Client: My target is bovine uteroglobin: EVCPSLLYVLGNLIAGTPSSFEATLEPFSPDEDMKEATSQLKTLVDTLSPKAKDSMLELMMKIIQSPECA

My starting antibody Fv is: VH: QVQLQQSGPRLVRPSQTLSLTCAISGDSVSKKYVAWSWIRQSPSRGLEWLGRTYYFRSWYNDYAVSVKSRITVNPDTSRNQFTLQLNSVTPEDTALYYCARGIESKLPIFNDALEYWGQGTLVTVSS VL: QSALTQPASVSGSPGQSITISCTGTSSNIGGYNVVNWYQQHPDKAPKVLLYEVSKRPSGVSSRFSGSKSGNTASLTISGLQAEDQADYHCSSLDDNLSWVFGGGTKLTVL

Folding the sequences together gives this model.
């Protein structure tokens, strides 16, 4: 039930660079307000500790592997 | 230096299980942020990714849709190796099988750039 | 049939630049920036040249470069050398979270 493209965007938000994250959005043709908002979000996520980011990534993997998303 | 050494039978009968082992030196199978993959190559179908295992606070697996019902990839931390089991094989499973380690990545589900490869094992499935 | 389309062969002379294409769909190359390129010499395992479209692993010559536009990825080899004669394979993630490969391109150095 979870779109693979959304998982790709989310993974790059958490662990990607600002440029790799921005590139994941290009297929969806974001307007300038969307780009600004997601850039601000990326900045905030990048302030999280390595432990917090790893925990978020593992939770994402558990969600992907769950029966609800199979 | 990371090295991958494969072992396993070269001939398997149809309907049986193909089992291969990839022994790892210079690295740990439980190394964070790397994936351990199986790939095969045949003249008719070229390279095919089969699946992988990786450790990220716990063990995870990803499998190719085409073999998902028949494949298991297992790590073995005590022997520092990982294995492929492919059930119910047919002659179409005849191929050169490789194990490989992916490049280090915090996004292993989206990153299977295969940096280190085993020597390859030619497996023939025939009666 | 391979999920990604590559030319069966390309050729070039030493010193030239050549480009190998890899065409997929919006469900693979178009949707994900995870195109990888591998070089394979006869009787040897593939060797990764590029990952994530254009990134080079340590030890890979800057003569190899990659790009992507829409559903097509490209490998460019500049300053062609005899040892570049090999098979070249592209791969990409797809909407099944599987990795798919092109059929391979045989590069001949004349």
């Amino acid at each position: 039930e979870v779109c693979p493209s959304l998982l790709y965007v989310l993974g790059n938000l958490i662990a990607g660079t600002p440029s790799s994250f921005e590139a994941t959005l290009e297929p969806f043709s974001p307007d300038e307000d969307m780009k600004e908002a997601t850039s601000q979000l990326k900045t905030l996520v990048d302030t999280l500790s390595p432990k917090a980011k790893d925990s978020m990534l593992e939770l994402m993997m558990k969600i992907i592997q769950s029966p609800e998303c199979a | 230096q990371v090295q991958l050494q494969q072992s396993g039978p070269r001939l398997v009968r149809p309907s049986q299980t193909l089992s291969l082992t990839c022994a790892i030196s210079g690295d740990s199978v439980s190394k964070k942020y790397v994936a351990w993959s199986w790939i095969r190559q045949s003249p008719s179908r070229g390279l095919e990714w089969l699946g992988r295992t990786y450790y990220f606070r716990s063990w995870y697996n990803d499998y190719a849709v085409s073999v998902k019902s028949r494949i298991t990839v297992n790590p073995d931390t005590s022997r520092n190796q990982f294995t492929l089991q492919l059930n119910s094989v047919t002659p179409e499973d005849t191929a050169l099988y490789y194990c490989a380690r992916g490049i280090e990545s915090k996004l292993p589900i989206f990153n299977d750039a295969l940096e280190y490869w085993g020597q390859g094992t030619l497996v023939t499935v025939s009666s | 049939q391979s999920a990604l389309t590559q030319p069966a062969s390309v050729s070039g002379s030493p010193g030239q630049s050549i480009t190998i294409s890899c065409t997929g769909t919006s469900s693979n190359i178009g949707g994900y920036n995870v195109v990888n390129w591998y070089q394979q010499h006869p009787d040897k395992a593939p060797k990764v040249l590029l990952y994530e479209v254009s990134k080079r692993p340590s030890g890979v010559s800057s003569r190899f470069s990659g790009s992507k536009s829409g559903n097509t990825a490209s490998l460019t080899i500049s300053g062609l050398q005899a040892e570049d004669q090999a098979d070249y394979h592209c791969s990409s993630l797809d909407d099944n979270l599987s990795w798919v490969f092109g059929g391979g391109t045989k590069l001949t150095v004349l």

What is the site like?

Consultant: It is helical. Target Leu7, Tyr8, Leu57, Met60, Met61 and Ile64 offer hydrophobic surface, while Asp54 and Glu58 form an acidic patch. Numbering is sequential along each chain. All structures and binding changes here are computed predictions, not laboratory measurements.

Client: The first trial is heavy-chain Arg57Ile/Phe110Trp. Arg57 hydrogen-bonds to target Ser55 and forms a salt bridge with Glu58; Phe110 rests against target Leu7 and Tyr8. What happens?

Consultant: Predicted binding is essentially unchanged, so the starting design remains the incumbent, the best so far and the base for each trial. Tryptophan keeps the same partners, and isoleucine meets target Glu58 and Lys62. Heavy-chain Lys32 now pairs with that glutamate, perhaps compensating for the arginine.

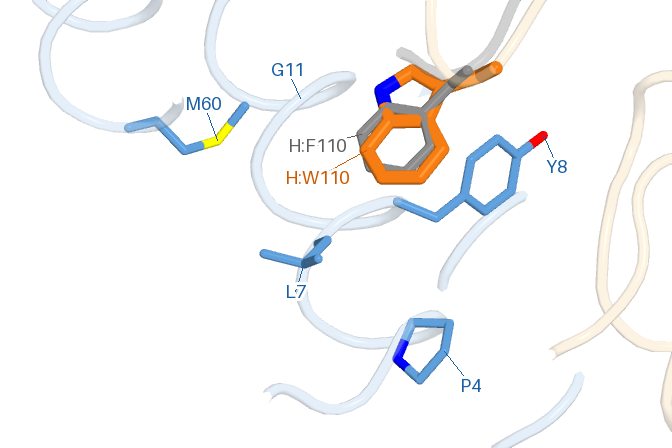
Heavy-chain Phe110Trp, old side chain gray and new orange, with target Leu7, Tyr8 and Met60 in blue. Each close-up shows one of several predicted models, with close polar atoms joined by dashes; a bond that most other predictions lack is treated as absent in the text.

Client: What about light-chain Asn33Ile? The asparagine's backbone hydrogen-bonds to target Tyr8.

Consultant: The predicted effect is negative. Isoleucine lies against target Tyr8, Ala23 and Thr24, but the hydrogen bond disappears, and the added packing apparently cannot replace it.

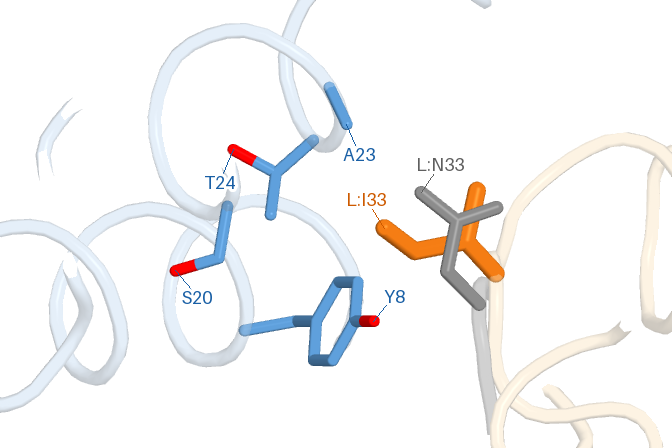
Light-chain Asn33Ile with target Tyr8, Ala23 and Thr24.

Client: And heavy-chain Gly102Ala/Lys106Pro? Gly102 has no lasting target contact, while Lys106 forms a salt bridge with target Asp54.

Consultant: Predicted affinity is higher, making this the incumbent. Proline only grazes target Ala15 and Leu57, and alanine stays out of contact. However, heavy-chain Phe110 gains target Met60, and light-chain Leu97 gains target Ile64. Both mutations restrict backbone freedom and may steady the loop, though neither can be credited alone.

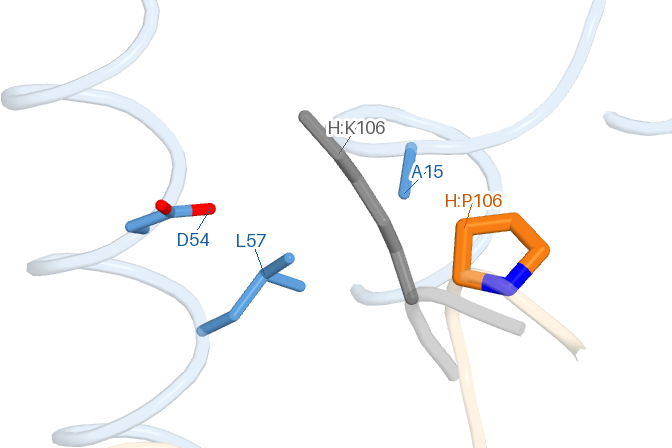
Heavy-chain Lys106Pro with target Ala15, Asp54 and Leu57.

Client: Next is light-chain Tyr32His. The tyrosine contacts target Pro4, Ser5 and Tyr8, and hydrogen-bonds to the Ser5 backbone.

Consultant: That is expected to reduce affinity sharply. Histidine retains only target Tyr8, and light-chain Asn33 loses its hydrogen bond. The smaller ring probably cannot span this surface, and new contacts from neighbors do not make up for it.

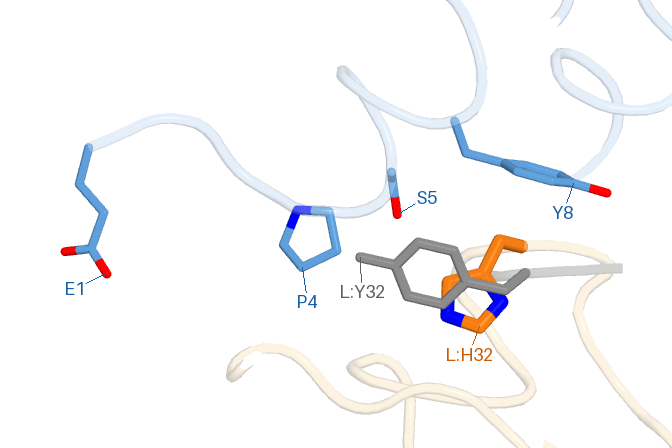
Light-chain Tyr32His with target Pro4, Ser5 and Tyr8.

Client: How does heavy-chain Tyr54Phe fare? This tyrosine just brushes target Met61 and Gln65.

Consultant: It is computed to be favorable and joins the incumbent. Phenylalanine settles against target Met61. Removing the polar hydroxyl plausibly lets the ring fit better beside that nonpolar side chain.

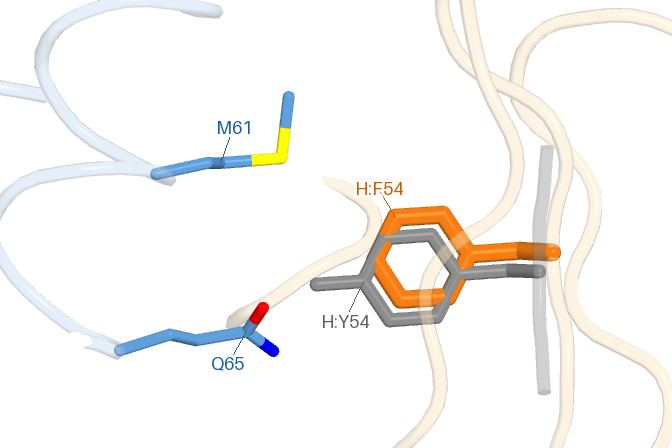
Heavy-chain Tyr54Phe with target Met61 and Gln65.

Client: Consider heavy-chain Pro106Met with light-chain Asp95Tyr. The proline now rests on target Ala15, and the aspartate hydrogen-bonds to the backbone of target Glu1.

Consultant: The predicted effect is neutral, so neither is kept. Methionine skims target Ala15, Asp54 and Leu57, while tyrosine leans on target Glu1. Extra packing elsewhere may be offset by lost hydrogen bonds to target Glu58.

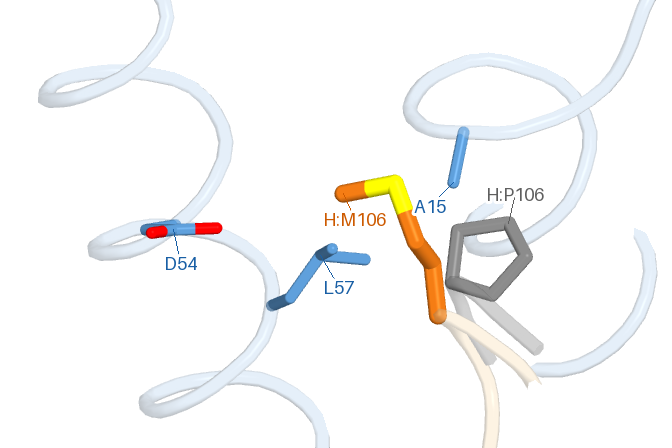
Heavy-chain Pro106Met with target Ala15, Asp54 and Leu57.

Client: What of heavy-chain Pro106Lys with light-chain Ser98Thr/Trp99Phe? Of the old residues, only the proline has a consistent partner, target Ala15.

Consultant: Predicted affinity is about the same, and the incumbent stands. Lysine lightly touches target Ala15 and Leu57 without recovering its salt bridge. Proline itself therefore seems dispensable in this background.

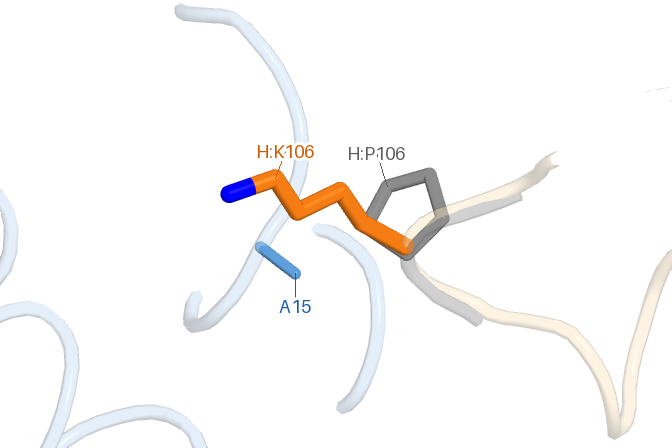
Heavy-chain Pro106Lys with target Ala15.

Client: And heavy-chain Pro106Ile/Ile109Ser with light-chain Asp95His? The old residues contact target Ala15, Met61 and the Glu1 backbone, respectively.

Consultant: The combination is computed to be neutral and is set aside. Each replacement packs against its predecessor's partner, and the new isoleucine adds target Leu57. Hydrogen bonds to target Ser55 and Glu58 are lost elsewhere, so gains and losses may cancel.

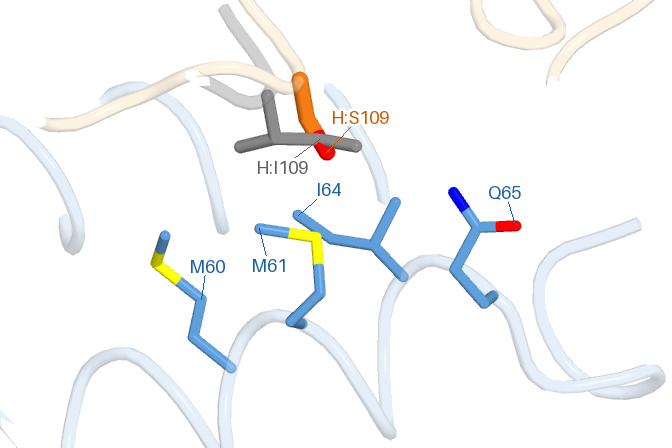
Heavy-chain Ile109Ser with target Met60, Met61 and Ile64.

Client: What does light-chain Asp94Thr do? The aspartate makes no regular contact with the target.

Consultant: Predicted binding is about the same, so the incumbent stays. Threonine does not engage the target either, and contacts elsewhere shift without evident benefit.

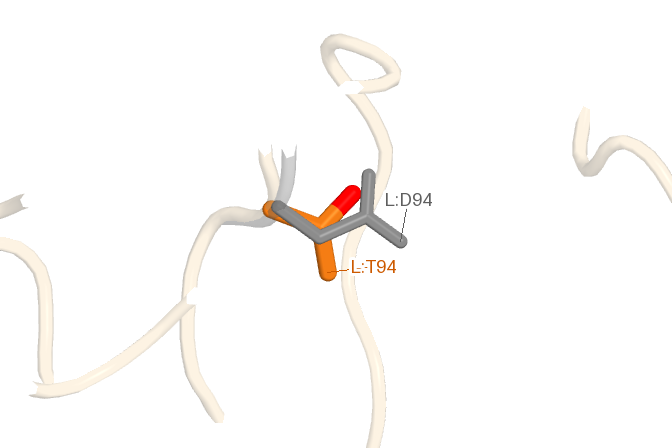
Light-chain Asp94Thr, with no target residue near enough to draw.

Client: Then light-chain Val34Gly/Leu97Pro? The valine grazes target Tyr8, and the leucine lies against target Ile64.

Consultant: Affinity is expected to hold level, and neither mutation is adopted. Both contacts survive, and light-chain Leu93 also reaches target Tyr8, which may explain why smaller residues are tolerated.

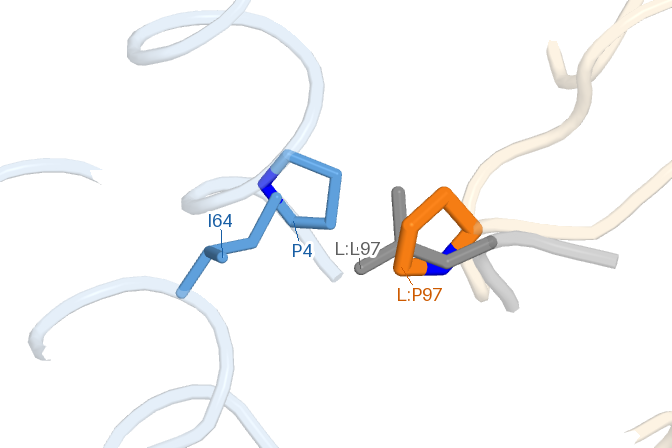
Light-chain Leu97Pro with target Pro4 and Ile64.

Client: How about heavy-chain Arg57Tyr with light-chain Val34Trp? The arginine hydrogen-bonds to target Ser55 and the Asp54 backbone, and pairs with Glu58. The valine brushes target Tyr8.

Consultant: Predicted affinity is much lower. Tyrosine hydrogen-bonds to target Asp54 and tryptophan to target Tyr8, but the salt bridge is gone, as are hydrogen bonds from heavy-chain Ser58 and Tyr60 to target Glu58. Lost charge, added bulk or both could be responsible, although the earlier neutral trial without this arginine suggests charge is not the whole story.

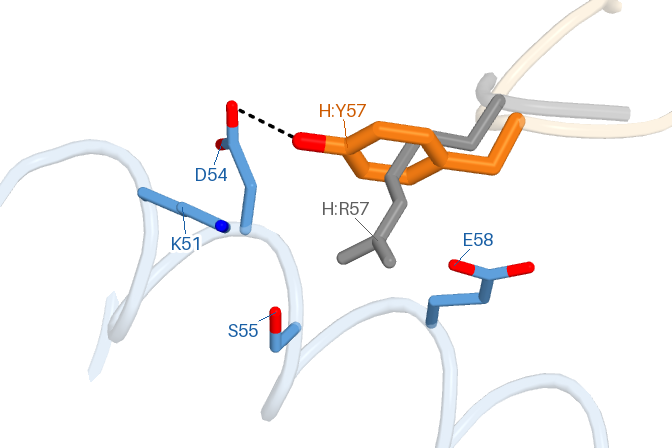
Heavy-chain Arg57Tyr with target Asp54, Ser55 and Glu58.

Client: What happens with light-chain Asn33Asp? The asparagine still has its backbone hydrogen bond to target Tyr8.

Consultant: Predicted binding is reduced. That bond persists, while heavy-chain Arg57 loses its salt bridge to target Glu58. The local contacts do not explain the result. Since isoleucine is also unfavorable, this position may prefer a neutral, polar side chain.

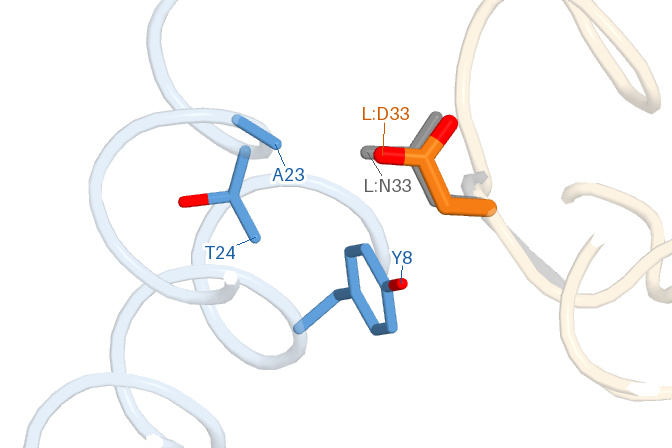
Light-chain Asn33Asp with target Tyr8, Ala23 and Thr24.

Client: Next comes heavy-chain Val34Ala/Ile109Met with light-chain Asp94Thr. Only the isoleucine consistently touches the target, at Met61.

Consultant: The predicted effect is positive, and all three enter the incumbent. Methionine reaches across target Met60, Met61 and Ile64, while the other two make no lasting contact. Its long, flexible side chain may suit this hydrophobic patch. Still, neither heavy-chain mutation is isolated, and the threonine is neutral alone, so credit belongs to the combination.

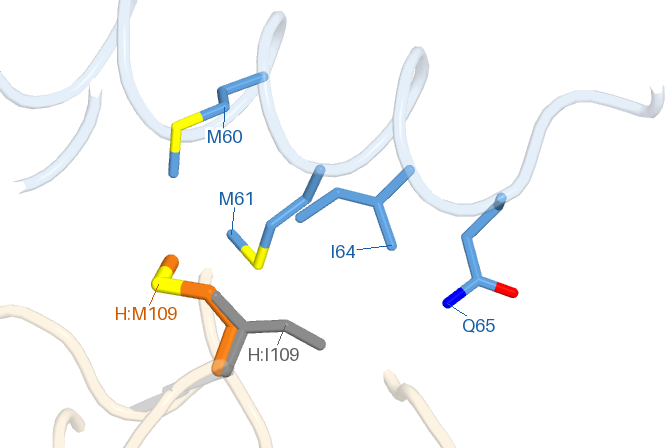
Heavy-chain Ile109Met with target Met60, Met61 and Ile64.

Client: And light-chain Ser98Thr by itself? The serine has no stable partner on the target.

Consultant: It is computed to make little difference and is not retained. Threonine finds no partner either, so its extra methyl group probably has little to offer.

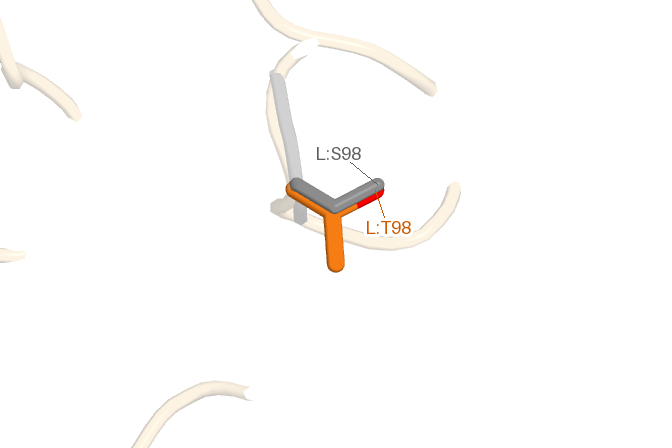
Light-chain Ser98Thr, with no target residue close enough to show.

Client: What about heavy-chain Pro108Ile with light-chain Ser98Thr/Trp99Phe? None of these residues steadily engages the target in the incumbent.

Consultant: Predicted binding is effectively unchanged, so the incumbent holds. Isoleucine meets target Met61, but heavy-chain Met109 loses target Met60, heavy-chain Phe110 loses target Ile64, and light-chain Tyr32 loses its hydrogen bond. It looks like an even trade.

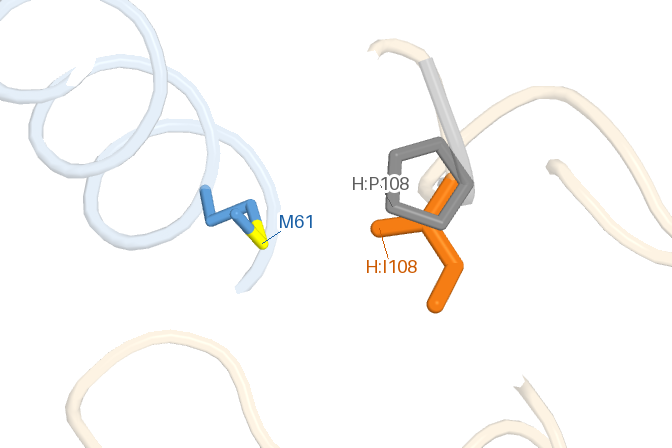
Heavy-chain Pro108Ile with target Met61.

Client: And light-chain Val34Ala? The valine now sits against target Tyr8.

Consultant: Predicted affinity is similar, and valine stays. Alanine only skims that ring. Together with the glycine trial, this suggests the contact contributes little.

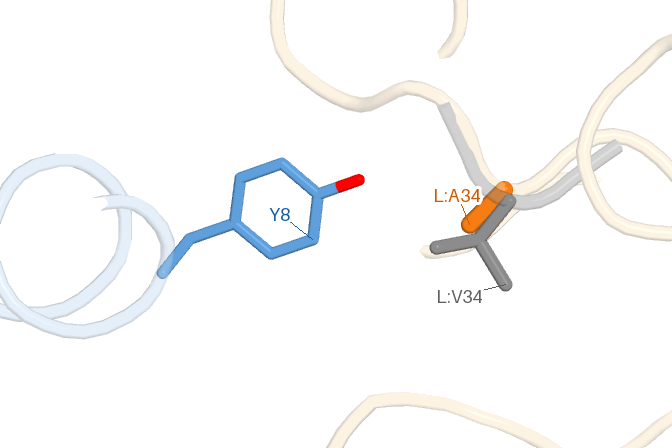
Light-chain Val34Ala with target Tyr8.

Client: Which design comes out best overall?

Consultant: This one: VH: QVQLQQSGPRLVRPSQTLSLTCAISGDSVSKKYAAWSWIRQSPSRGLEWLGRTFYFRSWYNDYAVSVKSRITVNPDTSRNQFTLQLNSVTPEDTALYYCARAIESPLPMFNDALEYWGQGTLVTVSS VL: QSALTQPASVSGSPGQSITISCTGTSSNIGGYNVVNWYQQHPDKAPKVLLYEVSKRPSGVSSRFSGSKSGNTASLTISGLQAEDQADYHCSSLTDNLSWVFGGGTKLTVL

It carries heavy-chain Val34Ala/Tyr54Phe/Gly102Ala/Lys106Pro/Ile109Met and light-chain Asp94Thr. Predicted binding is greatly improved over the start, with moderate confidence in the modelled interface.

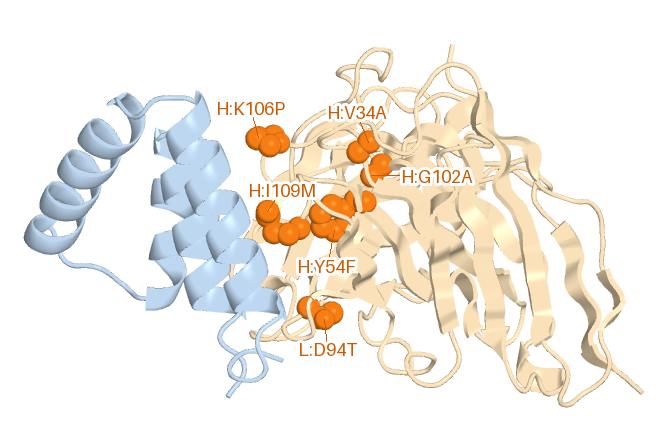
The final complex, target pale blue and binder pale orange, with side chains that differ from the start as orange spheres.

Client: So what does this target want from a binder?

Consultant: The predictions favor nonpolar side chains over target Met60, Met61 and Ile64, supplied by heavy-chain Phe54, Met109 and Phe110, with help from heavy-chain Tyr60 and light-chain Leu97. Heavy-chain Phe56 covers target Leu57, and heavy-chain Leu107 covers target Gly11, Asn12 and Ala15. At the acidic patch, the best design keeps positive charges: heavy-chain Lys32 facing target Asp54, and heavy-chain Arg57 facing target Glu58.

Around target Pro4, Ser5 and Tyr8, they favor light-chain Tyr32, with its large ring and hydroxyl, beside neutral, polar light-chain Asn33. Heavy-chain position 106 appears tolerant, and light-chain position 34 accepts small residues.

They argue against histidine at light-chain 32, isoleucine or aspartate at light-chain 33, and tyrosine at heavy-chain 57 combined with tryptophan at light-chain 34. Avoid judging a mutation by its own new contacts alone, because these often come with losses elsewhere and no predicted gain.